User: What chemical problem does this site pose for a binder?

Advisor: The target is a PemK/MazF family toxin from a Chloroflexota type II toxin-antitoxin system. The site mixes acidic, basic and hydrophobic side chains across helices, strands and loops, so a binder must cover greasy patches without stranding the charges beside them. All structures and binding effects here are computed, not measured.

User: The binder is a nanobody, numbered sequentially along its chain.

The target sequence: MRGNLKQQAKSQNGNRSNIGGVREARGNLLVCLSRNSAIPLLTGITIAPLTTRIRDIPSEVVLTPEEDGVPETCVVNTDNIQTIQKENLRGLITELSPVRMKEVMEAVRFSLGFDDFE

The starting nanobody: QVQLVESGGGLVQPGGSLRLSCAASGSISRSFRVGWYRQAPGEQRESVASMRKGGITAYADSVKGRFTISRDNAKNTVALQMNSLKPEDTAVYYCHATLLVDGEVRHYWGQGTQVTVSS

Predicted starting complex, target first:
């Protein structure tokens, strides 16, 4: 996929754009959710893991190699949001397009119960 | 098997409106995602608007507030209401859907409909 080639070319300096980036940590793929302005200030980073188990529910966003540049078809699981140490993040695999990242953030909104609170 | 057919494209003046419609030959009510993409000459195809399960929508920044995606389950159609059109919206617009078929995600595309915004 063309996106993967671009992501492989990014150096360590390319890692400074973290929101919406798909990265690896401890053998697992994840998408970074922390706002870019907070990342230099915090030791942790908020992420949603990627998983190949597709449940077809609103809290999951299906990613594909063809559209998103991930290694295989998977989902962003926003029901399992976590904070991890920034030092555990590895290099950028791909970066979700703006519309795709908006879909992820809407799934986060759903998972965090915003509709139940408003 | 799903076939998608777009309609509603055409020539319109800046500031005008168009409504695109996408008719599906098979049910798309079970799709993970339906949406609209566009491609201008020499450009990459880009997502314009999408709707996921539960009616959750997303829009490109360039069209947010001007375009509205909607779905009519009774007619098995997806629509894109396009208001306040600008010359930069000129492109071929494609209807798109994804479904899970036998454990694999399948992509379905329409043939495209031309939208031209020009004085």

What happens with R33N in CDR1 and L100F in CDR3?

Advisor: Predicted binding is greatly reduced, and no reliable complex emerges. The binder's Arg33 forms salt bridges with the target's Glu67 and Glu103, while its Leu100 only grazes the target's Ile54. Short, neutral asparagine cannot replace those bridges, a plausible cause, though the phenylalanine may contribute.

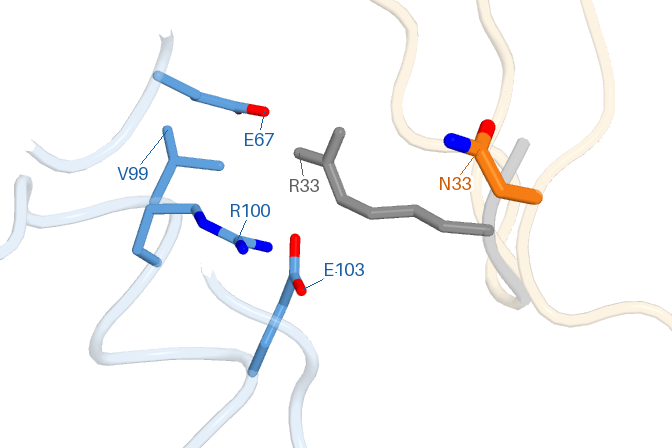
R33N near the target's Glu67, Arg100 and Glu103, with the old side chain gray, the new one orange and target residues blue. Only one of the repeated predictions is pictured each time, with dashes for its possible hydrogen bonds; some don't hold up in repeat predictions, and the text doesn't count them.

User: What about L100M alone?

Advisor: Predicted affinity is higher. Flexible methionine brushes the target's Ile54 just as leucine does. Elsewhere, the binder's framework Tyr37 gains packing against Glu67, while Arg33 loses its bridge to that glutamate. These contacts do not clearly explain the gain. This candidate becomes the current lead.

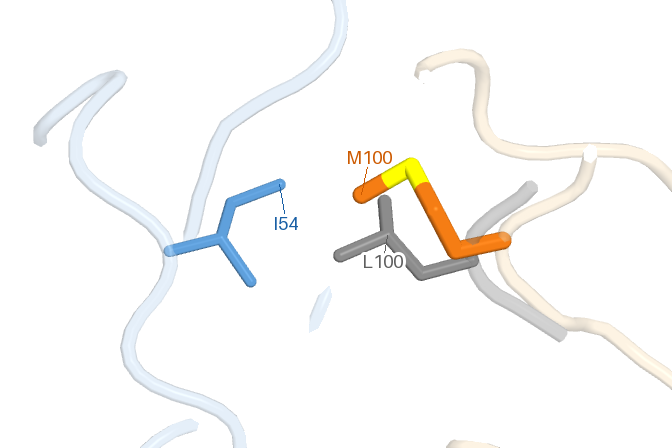
L100M beside the target's Ile54.

User: How does R33K fare with S50Y in CDR2?

Advisor: Predicted binding is sharply reduced, with no dependable placement on the target. In the current lead, Arg33 and Ser50 both engage the target's helical Glu103, by salt bridge and hydrogen bond respectively. Lysine keeps the charge but offers fewer hydrogen-bonding options, and tyrosine is far bulkier than serine. Either could disturb the arrangement.

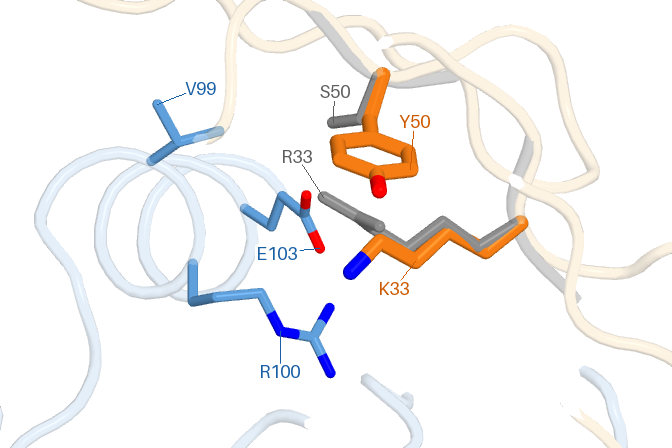
R33K and S50Y laid onto the earlier pose, with the target's Val99, Arg100 and Glu103.

User: And R52L in CDR2 with T98L in CDR3?

Advisor: This pair improves predicted binding. The binder's Arg52 hydrogen-bonds to the backbone of the target's Pro58, Glu60 and Glu103 and rests against Val61 and Glu103; leucine keeps only the Glu103 packing. Where Thr98 has no lasting contact, Leu98 lies against the target's Val62 and Thr64. The binder's Ile56 also gains contact with Ala107. Added nonpolar burial may outweigh the lost hydrogen bonds, although neither edit is isolated. Both join Met100 in the current lead.

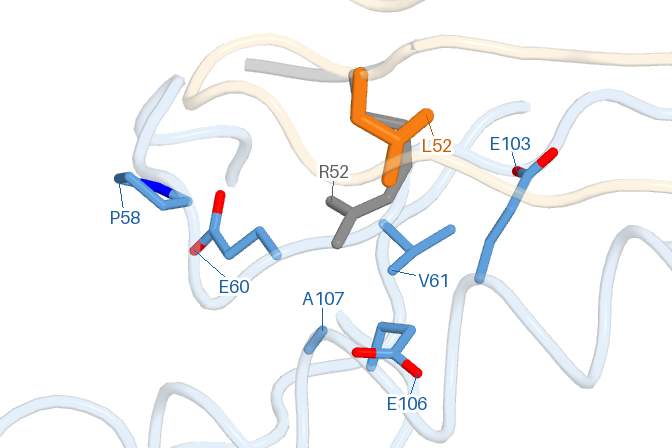
R52L among the target's Pro58, Glu60, Val61, Glu103 and Ala107.

User: What do T57I in CDR2 and L98F do?

Advisor: Predicted affinity is much lower, and the binding mode is uncertain. The binder's Thr57 hardly reaches the target's Glu106, whereas Leu98 covers Val62 and Thr64. A rigid ring may not fit that space, or Thr57's hydroxyl may help shape its own loop.

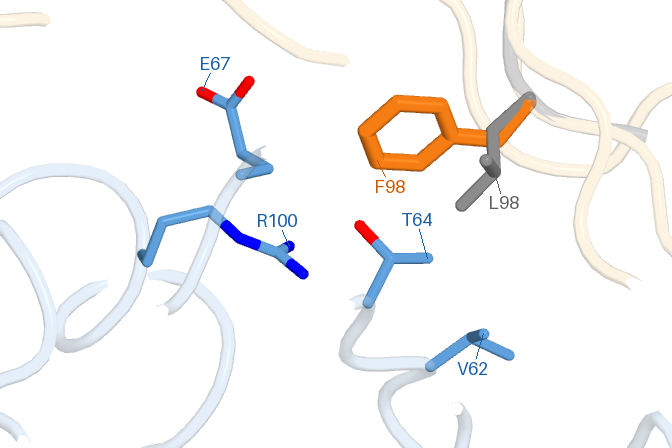
L98F laid onto the earlier pose, near the target's Val62, Thr64 and Glu67.

User: How about L52F and Y59F, both in CDR2?

Advisor: They reduce predicted binding greatly and leave no credible docking. The binder's Leu52 rests on the target's Glu103, where phenylalanine may be too broad. Tyr59 only skims Val99, so any cost of removing its hydroxyl is not apparent from the contacts.

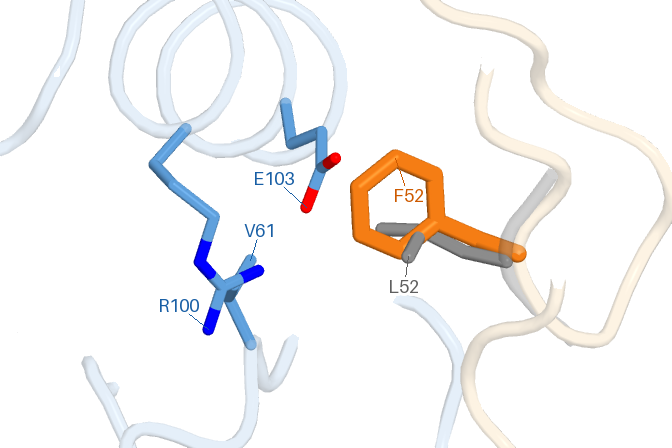
L52F laid onto the earlier pose, beside the target's Val61, Arg100 and Glu103.

User: What follows from K53Y and I56L in the same loop?

Advisor: Predicted binding is strongly reduced, and the nanobody docks differently. Its Lys53 forms a salt bridge with the target's loop residue Asp56; Tyr53 instead lies against Gly69, Val70 and Pro71. Ile56 covers Glu106 and Ala107, but Leu56 finds no stable partner in this pose. Losing the charge pair may release the loop, though this candidate cannot separate the edits.

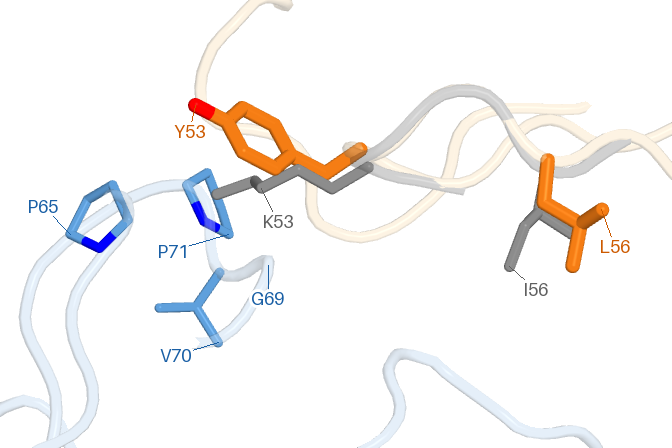
K53Y and I56L with the old binder laid onto the new pose, near the target's Gly69, Val70 and Pro71.

User: What about S50D with T57V?

Advisor: Predicted affinity is far lower, with no trustworthy pose. Aspartate replaces the serine's hydrogen bond to the target's Glu103 with a likely repulsion between acids. Valine removes the hydroxyl from the binder's Thr57, which is barely in reach of Glu106, and its share of the loss is unknown.

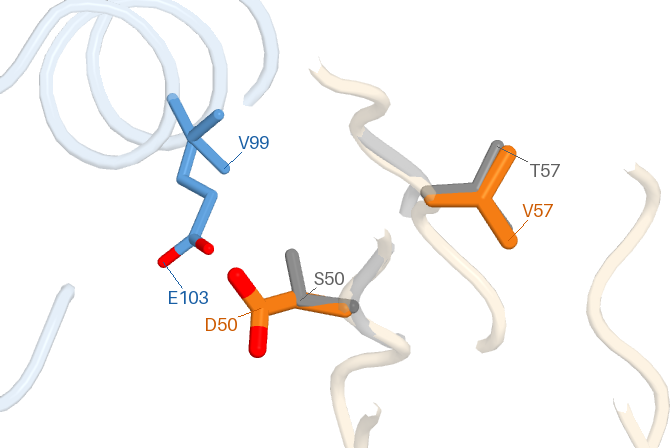
S50D and T57V laid onto the earlier pose, with the target's Val99 and Glu103.

User: And R33V with L52Y?

Advisor: Predicted binding is heavily reduced, and no convincing complex forms. Valine cannot make Arg33's salt bridge to the target's Glu103, and tyrosine may crowd the spot where Leu52 meets the same residue. Removing Arg33's positive charge from beside the target's Arg100 apparently does not compensate.

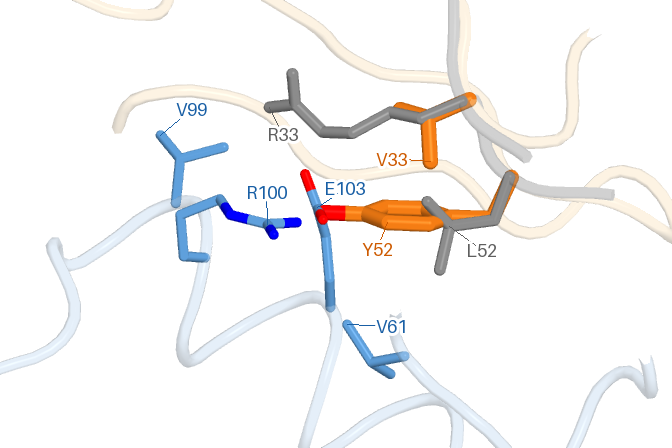
R33V and L52Y laid onto the earlier pose, near the target's Val61, Arg100 and Glu103.

User: What happens with A58K and Y59M in CDR2?

Advisor: Predicted affinity is much lower, and the pose shifts. The binder's Ala58 sits against the target's Lys102, whereas Lys58 hydrogen-bonds to the backbone of Glu95. Met59 loses even tyrosine's light touch on Val99. A long cation facing Lys102 could bring both crowding and repulsion, though methionine may also matter.

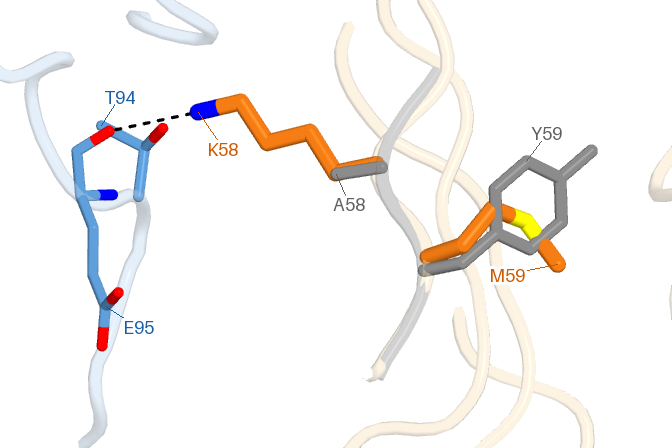
A58K and Y59M with the old binder laid onto the new pose, near the target's Thr94 and Glu95.

User: How does F32Y in CDR1 fare with L52R?

Advisor: Predicted binding is essentially unchanged. Tyr32 covers the target's Ile54, Asp56 and Val62 just as phenylalanine does. Arg52 recovers its backbone hydrogen bonds and Val61 contact. The binder's Lys53 gains packing on Ile57 and Pro58, while its Ile56 loses Ala107. Arginine and leucine therefore both seem workable at position 52, hinting that Leu98 drove the earlier gain, although Tyr32 clouds the comparison. The current lead stays.

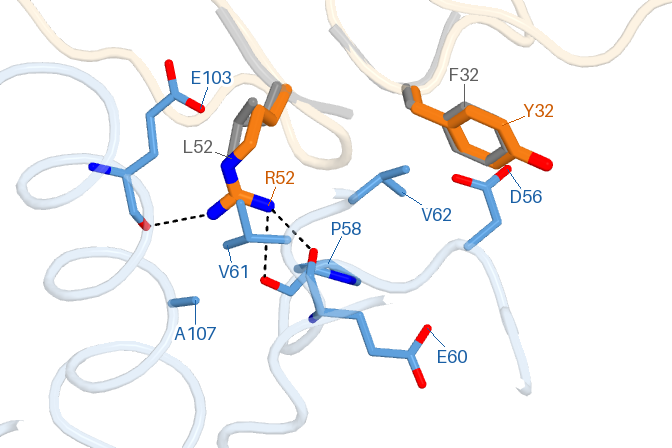
L52R and F32Y with the target's Asp56, Pro58, Glu60, Val62 and Glu103.

User: What about S50Q and I56V?

Advisor: Together they reduce predicted binding drastically, leaving the pose unresolved. Glutamine can donate a hydrogen bond but may be too long for Ser50's place beside the target's Glu103. Valine, a carbon smaller than isoleucine, may cover Glu106 and Ala107 less well.

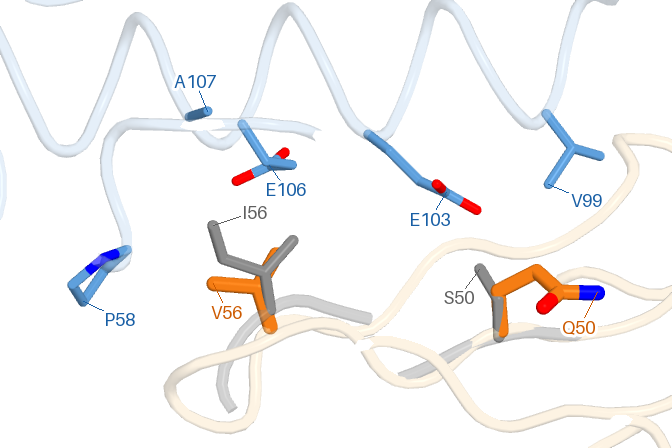
S50Q and I56V laid onto the earlier pose, near the target's Glu103, Glu106 and Ala107.

User: And I56R with L98V?

Advisor: Predicted affinity is far lower, without a reliable binding mode. Both edits alter nonpolar contacts. Arginine might seem suited to the target's Glu106, but it puts a large charged group where Ile56 also covers Ala107. Valine may fall short of Val62 and Thr64, as the similarly shaped Thr98 does.

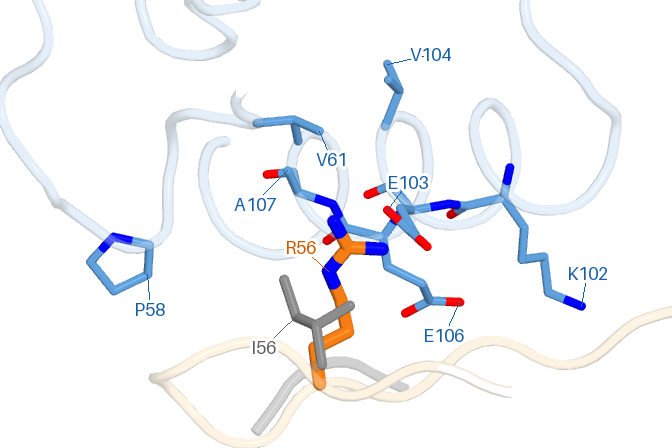
I56R laid onto the earlier pose, among the target's Pro58, Glu103, Glu106 and Ala107.

User: What does S50Y do by itself?

Advisor: It greatly reduces predicted binding, and no dependable complex remains. Tyrosine has a hydroxyl too, but its ring probably cannot fit where serine bonds to the target's Glu103. This edit is enough to account for the loss seen alongside R33K, so lysine's own effect remains unknown.

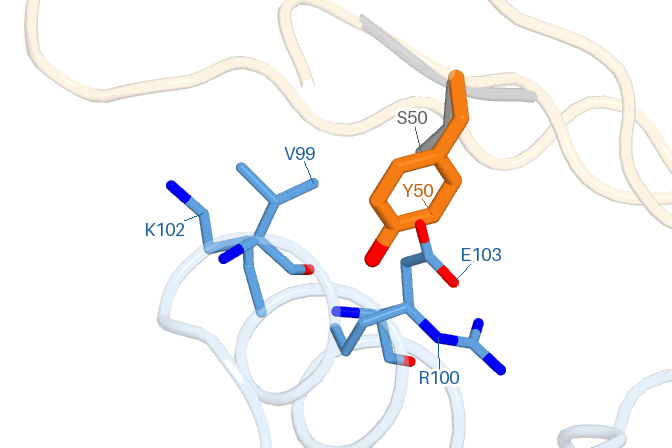
S50Y laid onto the earlier pose, near the target's Val99, Lys102 and Glu103.

User: And S50R by itself?

Advisor: Predicted binding is sharply reduced, with no settled pose. Arginine could in principle turn serine's hydrogen bond with Glu103 into a salt bridge, but it is long, and the target's Arg100 and Lys102 are nearby. Taken together, the edits here suggest room for only a small, neutral side chain.

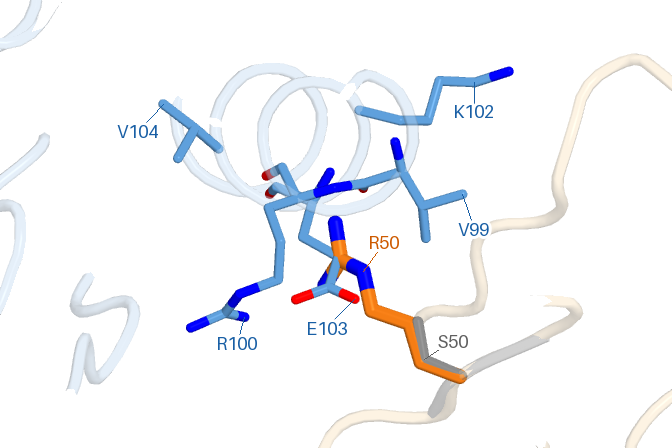
S50R laid onto the earlier pose, near the target's Arg100, Lys102 and Glu103.

User: What happens with I56L and M100R?

Advisor: Predicted binding is improved. Leu56 keeps isoleucine's contacts with the target's Glu106 and Ala107. The binder's Arg100 grazes Ile54, where Met100 by now has no persistent contact. Arg33 stops packing against Glu103 but regains its Glu67 salt bridge and hydrogen-bonds to the backbone of Val62, while the binder's His107 gains packing on Glu67. These indirect changes may explain the gain, which cannot be assigned to either edit. Leucine's tolerance here also points to K53Y as the likelier cause of the earlier shift in pose. Both edits enter the current lead.

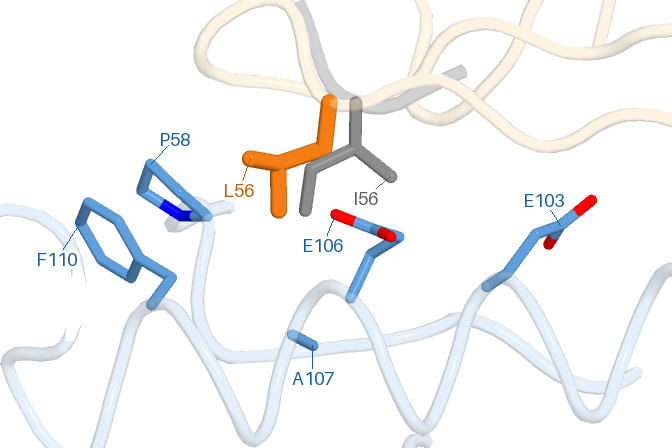
I56L near the target's Pro58, Glu106, Ala107 and Phe110.

User: Which design is best overall?

Advisor: That candidate, carrying R52L, I56L, T98L and L100R relative to the start. Its predicted affinity is much higher than the starting nanobody's, and its interface is modelled with confidence.

Its sequence: QVQLVESGGGLVQPGGSLRLSCAASGSISRSFRVGWYRQAPGEQRESVASMLKGGLTAYADSVKGRFTISRDNAKNTVALQMNSLKPEDTAVYYCHALLRVDGEVRHYWGQGTQVTVSS

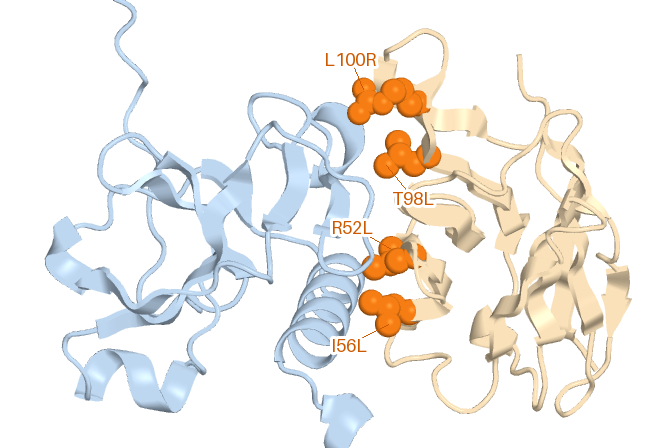
The whole final complex, with the target pale blue, the binder pale orange and side chains that differ from the start as orange spheres.

User: What does this target want from a binder?

Advisor: The predictions favor charge pairs interleaved with modest nonpolar side chains. On the binder, Arg33 bridges the target's Glu67 and Glu103, small Ser50 hydrogen-bonds to Glu103, Lys53 pairs with Asp56, and framework Asp61 pairs with Lys102. Tyr37 and His107 add contacts around Glu67.

For packing, they favor an aromatic ring at binder position 32 over the target's Ile54 and Val62, leucine or isoleucine at 56 over Glu106 and Ala107, leucine at 98 over Val62 and Thr64, and compact alanine at 58 against Lys102. Position 52 accepts leucine or arginine, and position 100 seems peripheral and fairly tolerant.

The clearest thing to avoid is bulk at binder position 50. On weaker evidence from paired edits, the predictions also disfavor an acid there, replacing Arg33 or Lys53, rings at 52 or 98, smaller side chains at 56 or 98, long cations at 56 or 58, and changes to Thr57 or Tyr59.